Scientist: How does a binder grip a site made largely of loops, where prolines and alanines offer small nonpolar surfaces and many of the polar groups belong to the backbone? That is the problem posed by UPF0235 protein KDK06_03800, from a Gammaproteobacteria bacterium.

The target sequence is: MSWYNWQGADLLLTIHARPNARQAGIDGLHGAALAVRVAAPARDNRANVALCETLADAFAVPRRQVVLERGHGGRDKRLRVIAPPALPDWFLALGGTPPD

The starting design, an 85-residue minibinder, is: QKYSSEEIVKLYKENKDKFIEEVLKFAKEKGIDVVGVPEEELKKLVREIFDIWLKKNGIKLGESSRNRILNYYIASFLKYVRELQ

Structure prediction before any mutation:
Amino acid sequence: MSWYNWQGADLLLTIHARPNARQAGIDGLHGAALAVRVAAPARDNRANVALCETLADAFAVPRRQVVLERGHGGRDKRLRVIAPPALPDWFLALGGTPPD
Amino acid sequence: QKYSSEEIVKLYKENKDKFIEEVLKFAKEKGIDVVGVPEEELKKLVREIFDIWLKKNGIKLGESSRNRILNYYIASFLKYVRELQ
Repeated sequence: MSWYNWQGADLLLTIHARPNARQAGIDGLHGAALAVRVAAPARDNRANVALCETLADAFAVPRRQVVLERGHGGRDKRLRVIAPPALPDWFLALGGTPPD
Repeated sequence: QKYSSEEIVKLYKENKDKFIEEVLKFAKEKGIDVVGVPEEELKKLVREIFDIWLKKNGIKLGESSRNRILNYYIASFLKYVRELQ
């Protein structure tokens, strides 16, 4: 399994969330997932909100273009970035590609 | 002309391989070996040929559609060059 897949113009991400971080950010790959630091406790919706905000910032897209689709109660999550207009340098550096 | 996000992806995918070939031809004409060139310079090369390629093919795009497709071609070309190394 890949840490990302394209579904049309949308980018689907497999996420391993790391809660209780001092600063939010992208940690690179952890197995088949993108490891993301979240500055919020593991066990409530605040971590999910913070995760989506972190990814919106990392892709430079509005918050409404980031949707948590699976894993609301766990650290392993599936997240959609709707129609990103560009791919950040960190995404490419981790081996990410444009659609197909 | 305005394109939906799906139409932009389709246009990009249909032309990706041909566009990479055009960038390589353009580089060869300028005496540039893309292996060993810093990536910021590769981005500039893609930007330069992208405008020429649009004009050559009679493709007219609004600013946001143009930038979106260009960004995907930049990413594709950088990936292509990385894989040569």

Colleague: Every structure and outcome here is a computed prediction, untested by experiment. The binder's first helix lies against the target's Ala9 and its tail, Pro98 to Asp100. The third helix runs along target Pro84 to Ala86 and on to Leu92, Thr97 and the tail prolines. From the second helix, Lys43 forms a salt bridge with target Asp89. This design is the reference until another surpasses it.

Scientist: Is E6F/R68E/R82Q predicted to improve on the reference?

Colleague: No, it is a large step backward, with no reliable placement on the target. In the reference, binder Glu6 grazes target Ala9, Arg68 rests on Pro85, and Arg82 lies against Leu92 and hydrogen-bonds to its backbone. Removing both arginines may cost useful contacts, but the three changes cannot be separated.

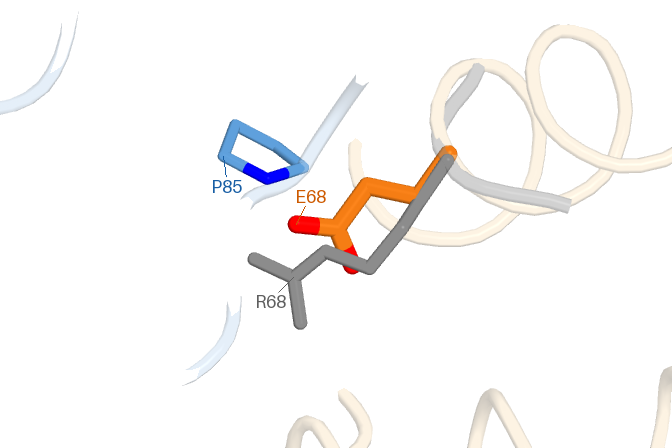
R68E near target Pro85, overlaid on the earlier pose, with the old side chain gray, the new one orange and target residues blue. Here and below, any dashes link polar atoms that lie close in one sampled model; the text follows the consensus of the predictions, so the two can differ.

Scientist: For predicted binding, is Y12A an improvement or a regression?

Colleague: A severe regression. Binder Tyr12 lies against target Pro98 and Pro99, and with alanine there the complex becomes uncertain. Aromatic rings make good partners for proline rings, and a methyl group probably cannot replace that surface.

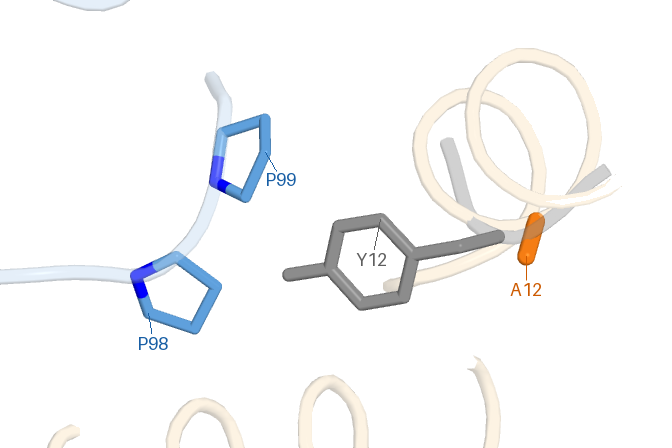
Y12A, overlaid on the earlier pose, with target Pro98 and Pro99.

Scientist: How does N71Y compare with the reference in predicted affinity?

Colleague: It falls far short. Binder Asn71 hydrogen-bonds to the backbone of target Pro85 and touches Ala86, whereas the tyrosine design has no dependable bound arrangement. A large ring may not fit so close to the target's main chain.

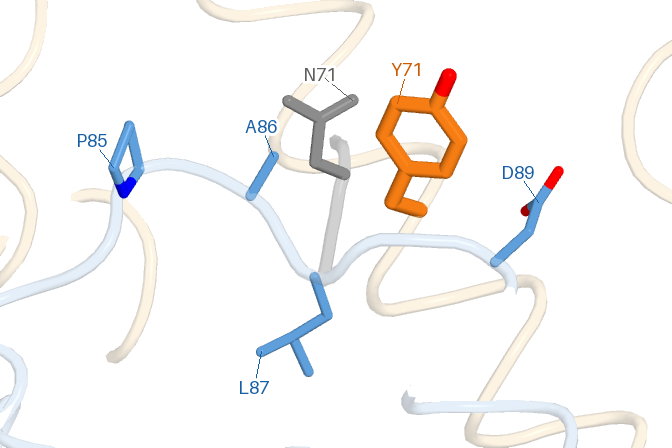
N71Y with target Pro85, Ala86, Leu87 and Asp89.

Scientist: Would E6M/A75W/R82L change the predicted binding?

Colleague: Yes, it becomes much weaker, and the binder's position is unresolved. Binder Ala75 normally nestles against target Leu92 and Pro98, where tryptophan could be too bulky. But leucine also lacks Arg82's means of bonding to the Leu92 backbone, and methionine replaces the peripheral Glu6, so the cause remains open.

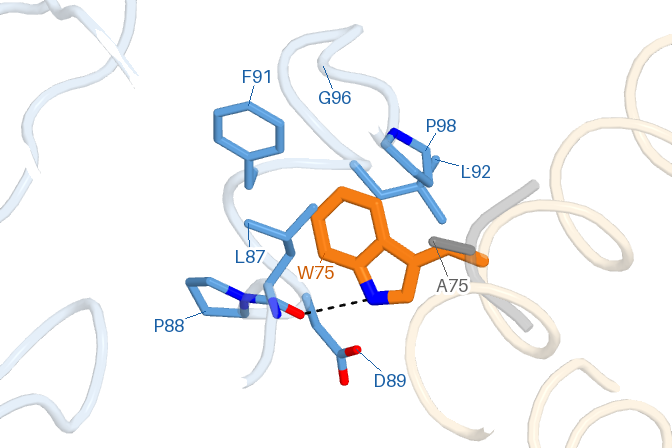
A75W amid target residues including Leu87, Phe91, Leu92 and Pro98.

Scientist: Is K13Q/R68H/S76T expected to be an improvement?

Colleague: No, a major step backward, without a trustworthy complex. In the reference, binder Lys13 lies along target Pro99 and Asp100, Arg68 covers Pro85, and Ser76 just brushes Pro98. Losing a positive charge near the acidic tail could matter, though no single change can be blamed.

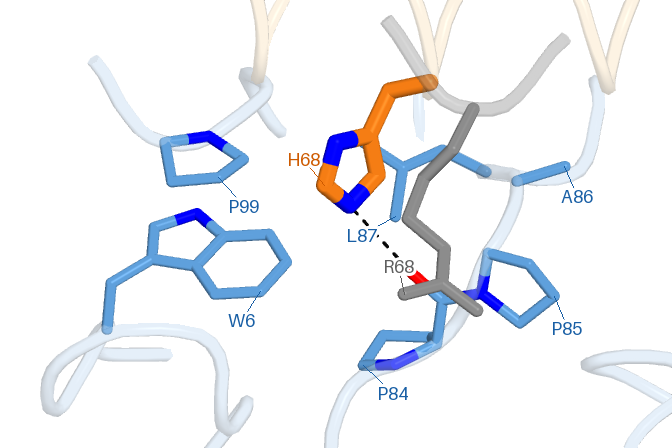
R68H with nearby target residues including Pro84, Pro85 and Ala86.

Scientist: Does N71I come out as a predicted gain or a regression?

Colleague: A large regression, leaving no credible docking. Isoleucine cannot reproduce the hydrogen bond from binder Asn71 to the target's Pro85 backbone, and its branched shape may crowd Ala86. Together with the tyrosine result, this suggests a position suited to something compact and polar.

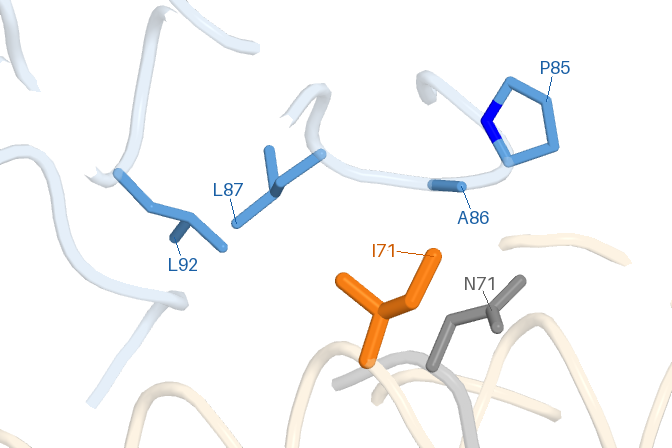
N71I with target Pro85, Ala86, Leu87 and Leu92.

Scientist: Where does V9A/V35K/R68K stand in predicted affinity?

Colleague: Far below the reference, with its placement in doubt. Binder Val9 touches target Ala9 and Pro99, so alanine plausibly leaves a gap. Lysine keeps Arg68's charge but changes the shape offered to target Pro85, and binder Val35 sits in a loop with no lasting hold on the target. Their separate effects are unknown.

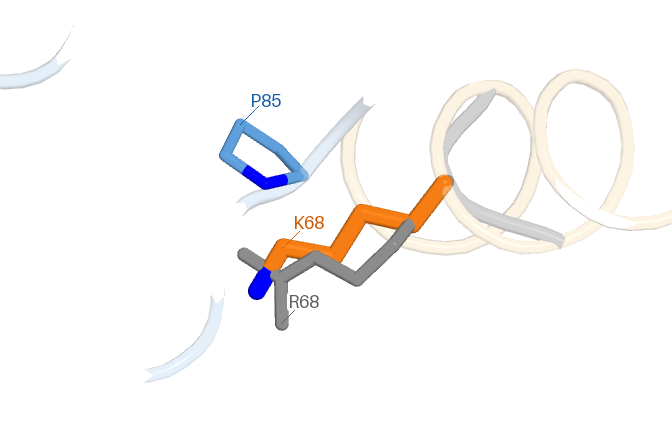
R68K, overlaid on the earlier pose, beside target Pro85.

Scientist: Would E6S make the binder behave any differently?

Colleague: No, predicted binding is essentially unchanged. Serine skims target Ala9 just as binder Glu6 does, which fits a tolerant edge position. The salt bridge from binder Lys43 to target Asp89 disappears without an evident penalty. The starting design remains the reference.

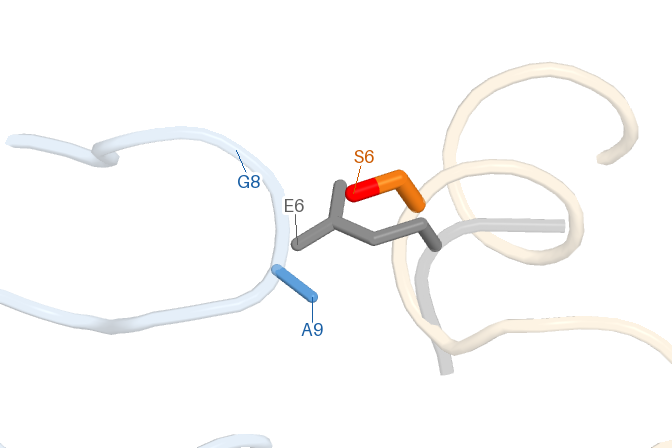
E6S beside target Gly8 and Ala9.

Scientist: Is R68I predicted to be an improvement?

Colleague: Yes, and it becomes the reference. Isoleucine rests on target Pro85 as arginine did, a reasonable nonpolar pairing. Elsewhere, binder Ser5 gains a hydrogen bond to the target's Ala9 backbone, and Val9 reaches Gly8. Binder Tyr72 loses its bond to the Pro84 backbone, and Lys79 leaves Thr97. The benefit may therefore involve the whole interface settling differently.

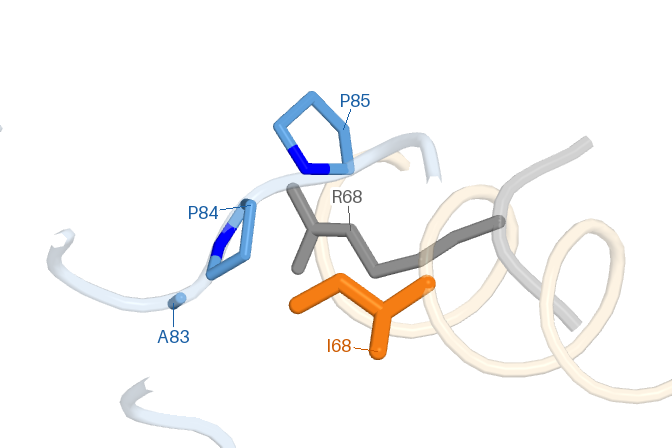
R68I with target Ala83, Pro84 and Pro85.

Scientist: Is R47E an improvement or a regression in the predictions?

Colleague: A steep regression, with no convincing bound structure. Binder Arg47, in the second helix, makes no persistent contact with the target, so the contacts do not explain this.

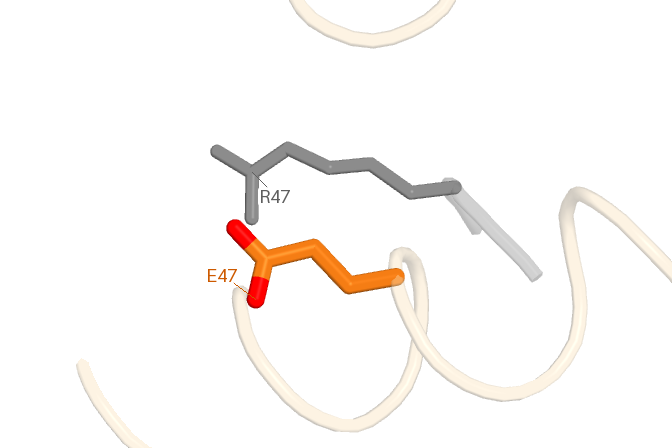
R47E, with no target residue near enough to be drawn.

Scientist: How does E39L/I68R/N71S compare in predicted affinity?

Colleague: It outperforms the reference and replaces it. Binder Leu39 meets target Asp89, where glutamate had no regular contact and carried a like charge. The restored Arg68 lies against target Ala83 and Pro85 and hydrogen-bonds to the Ala83 backbone. Ser71 keeps asparagine's contact with Ala86 but bonds to the backbone of Leu87 instead of Pro85, consistent with a preference for small polar groups.

Binder Lys79 regains target Thr97, and Arg82 bonds to the Leu92 backbone. Meanwhile, the recent Ser5 and Val9 gains vanish, and binder Ala75 loses Leu92. The credit belongs to the combination.

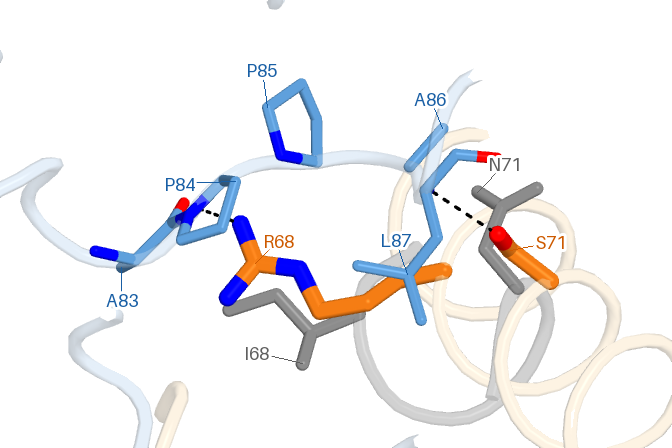
I68R and N71S along target Ala83 to Leu87.

Scientist: Would K43F alter the expected binding?

Colleague: Yes, it is much weaker. Binder Lys43's salt bridge with target Asp89 gives way to a ring touching Asp89, Leu92 and Ala93, and the binder shifts. Its Leu39 moves from Asp89 to Ala93, Arg47 pairs with Asp89, and Ile74 meets Leu92, but Val9 loses target Ala9 and Pro99. The new nonpolar patch seems to draw the binder away from its first-helix contacts, so added local contact need not help.

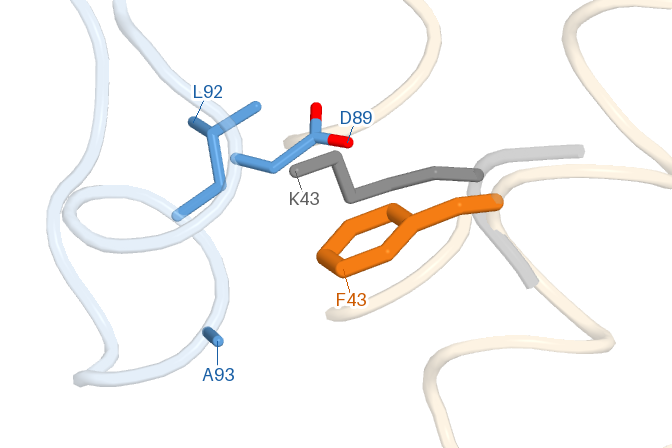
K43F with target Asp89, Leu92 and Ala93, the old binder overlaid on the new pose.

Scientist: Is S5P a predicted improvement on the reference?

Colleague: Yes, an improvement, and it is carried forward. Binder Ser5 only grazes target Ala9 and Ala83, while proline sits firmly against Ala83. Its ring supplies nonpolar surface, and proline is often comfortable at the start of a helix, which probably helps here.

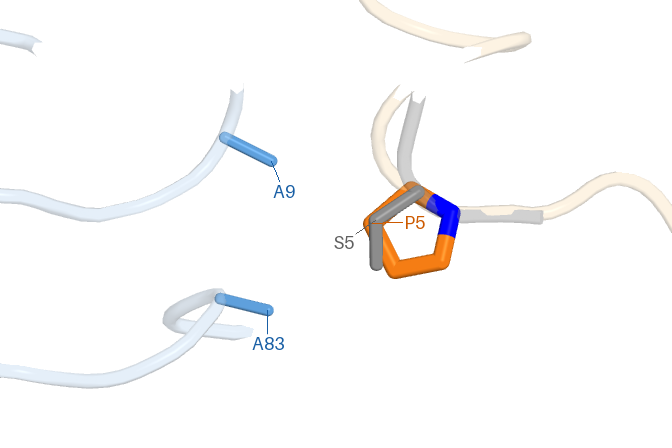
S5P with target Ala9 and Ala83.

Scientist: Does Y12L/K13N/L39M improve predicted binding or set it back?

Colleague: It sets it far back, and no clear complex emerges. In the reference, binder Tyr12 covers target Pro98, Lys13 touches Pro99 and Asp100 and bonds to the latter's backbone, and Leu39 meets Asp89. Losing the aromatic ring echoes Y12A, although the other changes may contribute.

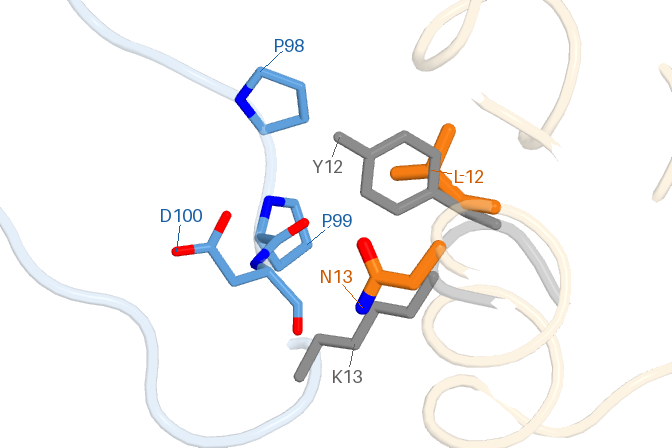
K13N and Y12L beside target Pro98, Pro99 and Asp100.

Scientist: How does Y72L measure up in predicted affinity?

Colleague: It falls well short, by a large margin. Binder Tyr72 presses against target Leu87, Pro98 and Pro99, which leucine only just reaches. Binder Arg68 picks up contact with target Pro85, but that does not compensate. Being nonpolar appears insufficient here, and the ring's length and breadth probably matter.

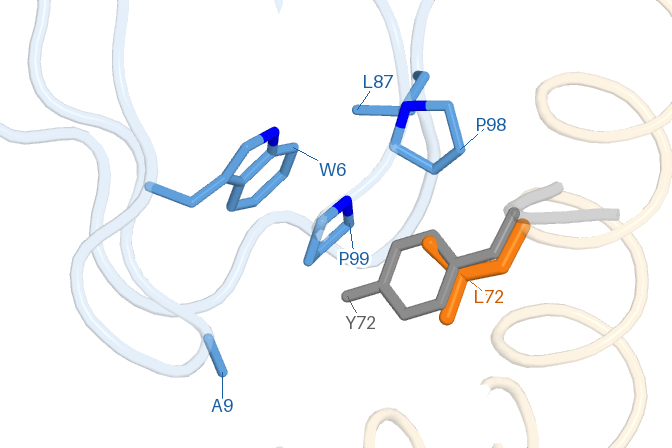
Y72L among target residues including Leu87, Pro98 and Pro99.

Scientist: Would R47E/N57Q/S64A make any difference to predicted binding?

Colleague: Essentially none, so the reference stays. None of these binder positions engages the target consistently, before or after, though binder Lys13 loses its bond to the target's Asp100 backbone. R47E alone is very damaging in an earlier reference, so its effect may depend on the surrounding sequence, or that prediction may be fragile.

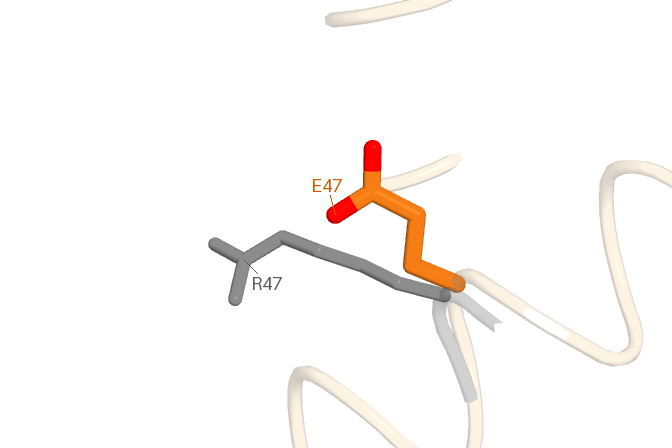
R47E, with no target residue within drawing range.

Scientist: Is E6K/K43N/N67H predicted to improve matters?

Colleague: No, it is a step backward. Binder Glu6 now hydrogen-bonds to the target's Ala9 backbone, despite lying near the like-charged Asp10, and lysine retains only a glancing touch on Ala9. Asn43 gives up the salt bridge to target Asp89. Binder His67 meets Ala86, where asparagine merely brushed Pro85, and binder Glu40 no longer sits close to Asp89. The lost polar bonds may outweigh the new contact and the relief of repulsion.

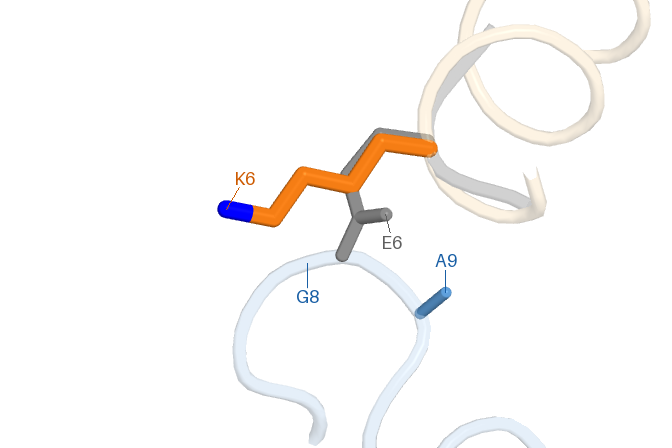
E6K beside target Gly8 and Ala9.

Scientist: Is Y12F/K13L/Y72E a predicted improvement or a regression?

Colleague: A drastic regression, with no settled position on the target. Phenylalanine keeps the ring that binder Tyr12 offers target Pro98, but leucine removes Lys13's capacity for polar bonding near Asp100. Glutamate puts a charge where Tyr72 meets target Leu87, Pro98 and Pro99. Given Y72L, that change is a likely contributor, though it is not isolated.

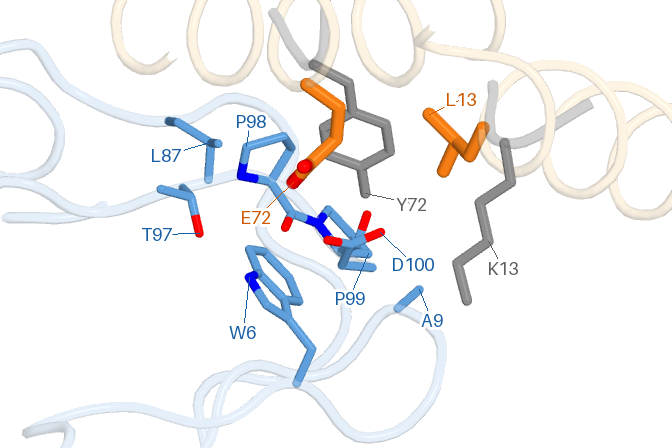
Y72E and K13L, overlaid on the earlier pose, with target residues including Leu87, Pro98, Pro99 and Asp100.

Scientist: Which design is best overall?

Colleague: The one carrying S5P/E39L/N71S, with Arg68 back as it began. Its interface is confidently modelled, and its predicted binding is far better than that of the starting design.

Its sequence is: QKYSPEEIVKLYKENKDKFIEEVLKFAKEKGIDVVGVPLEELKKLVREIFDIWLKKNGIKLGESSRNRILSYYIASFLKYVRELQ

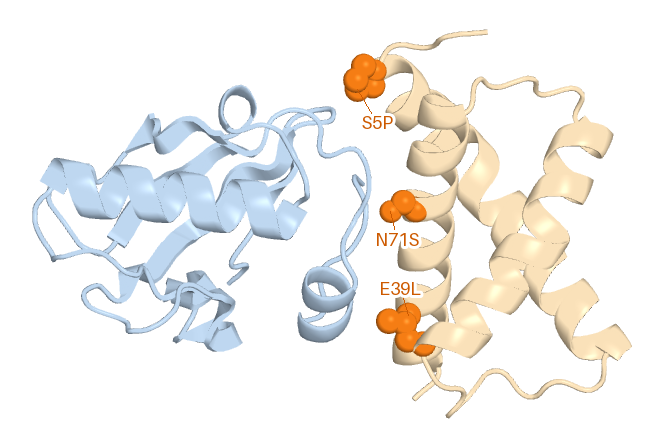
The whole final complex, with the target pale blue, the binder pale orange and side chains that differ from the start as orange spheres.

Scientist: What does this target want from a binder?

Colleague: The predictions favor aromatic rings against the target's proline-rich tail, with binder Tyr12 on Pro98 and Tyr72 spanning Leu87, Pro98 and Pro99. They favor a compact polar residue at binder position 71, able to bond to the loop backbone, and proline at position 5 against target Ala83. Position 68 works with isoleucine or arginine, depending on its companions.

Around these, the best design keeps small nonpolar Val9 and Ala75 near the tail prolines and places Leu39 by target Asp89. Binder Lys16 and Lys43 pair with target Asp100 and Asp89, while Lys13, Arg68 and Arg82 bond to the target's backbone. The individual worth of these supporting contacts is less certain.

The predictions argue against shrinking either tyrosine, putting bulky or branched nonpolar groups at position 71, or adding an aromatic ring at position 43, where new contacts come at the expense of the hold on the target's Ala9 and Pro99.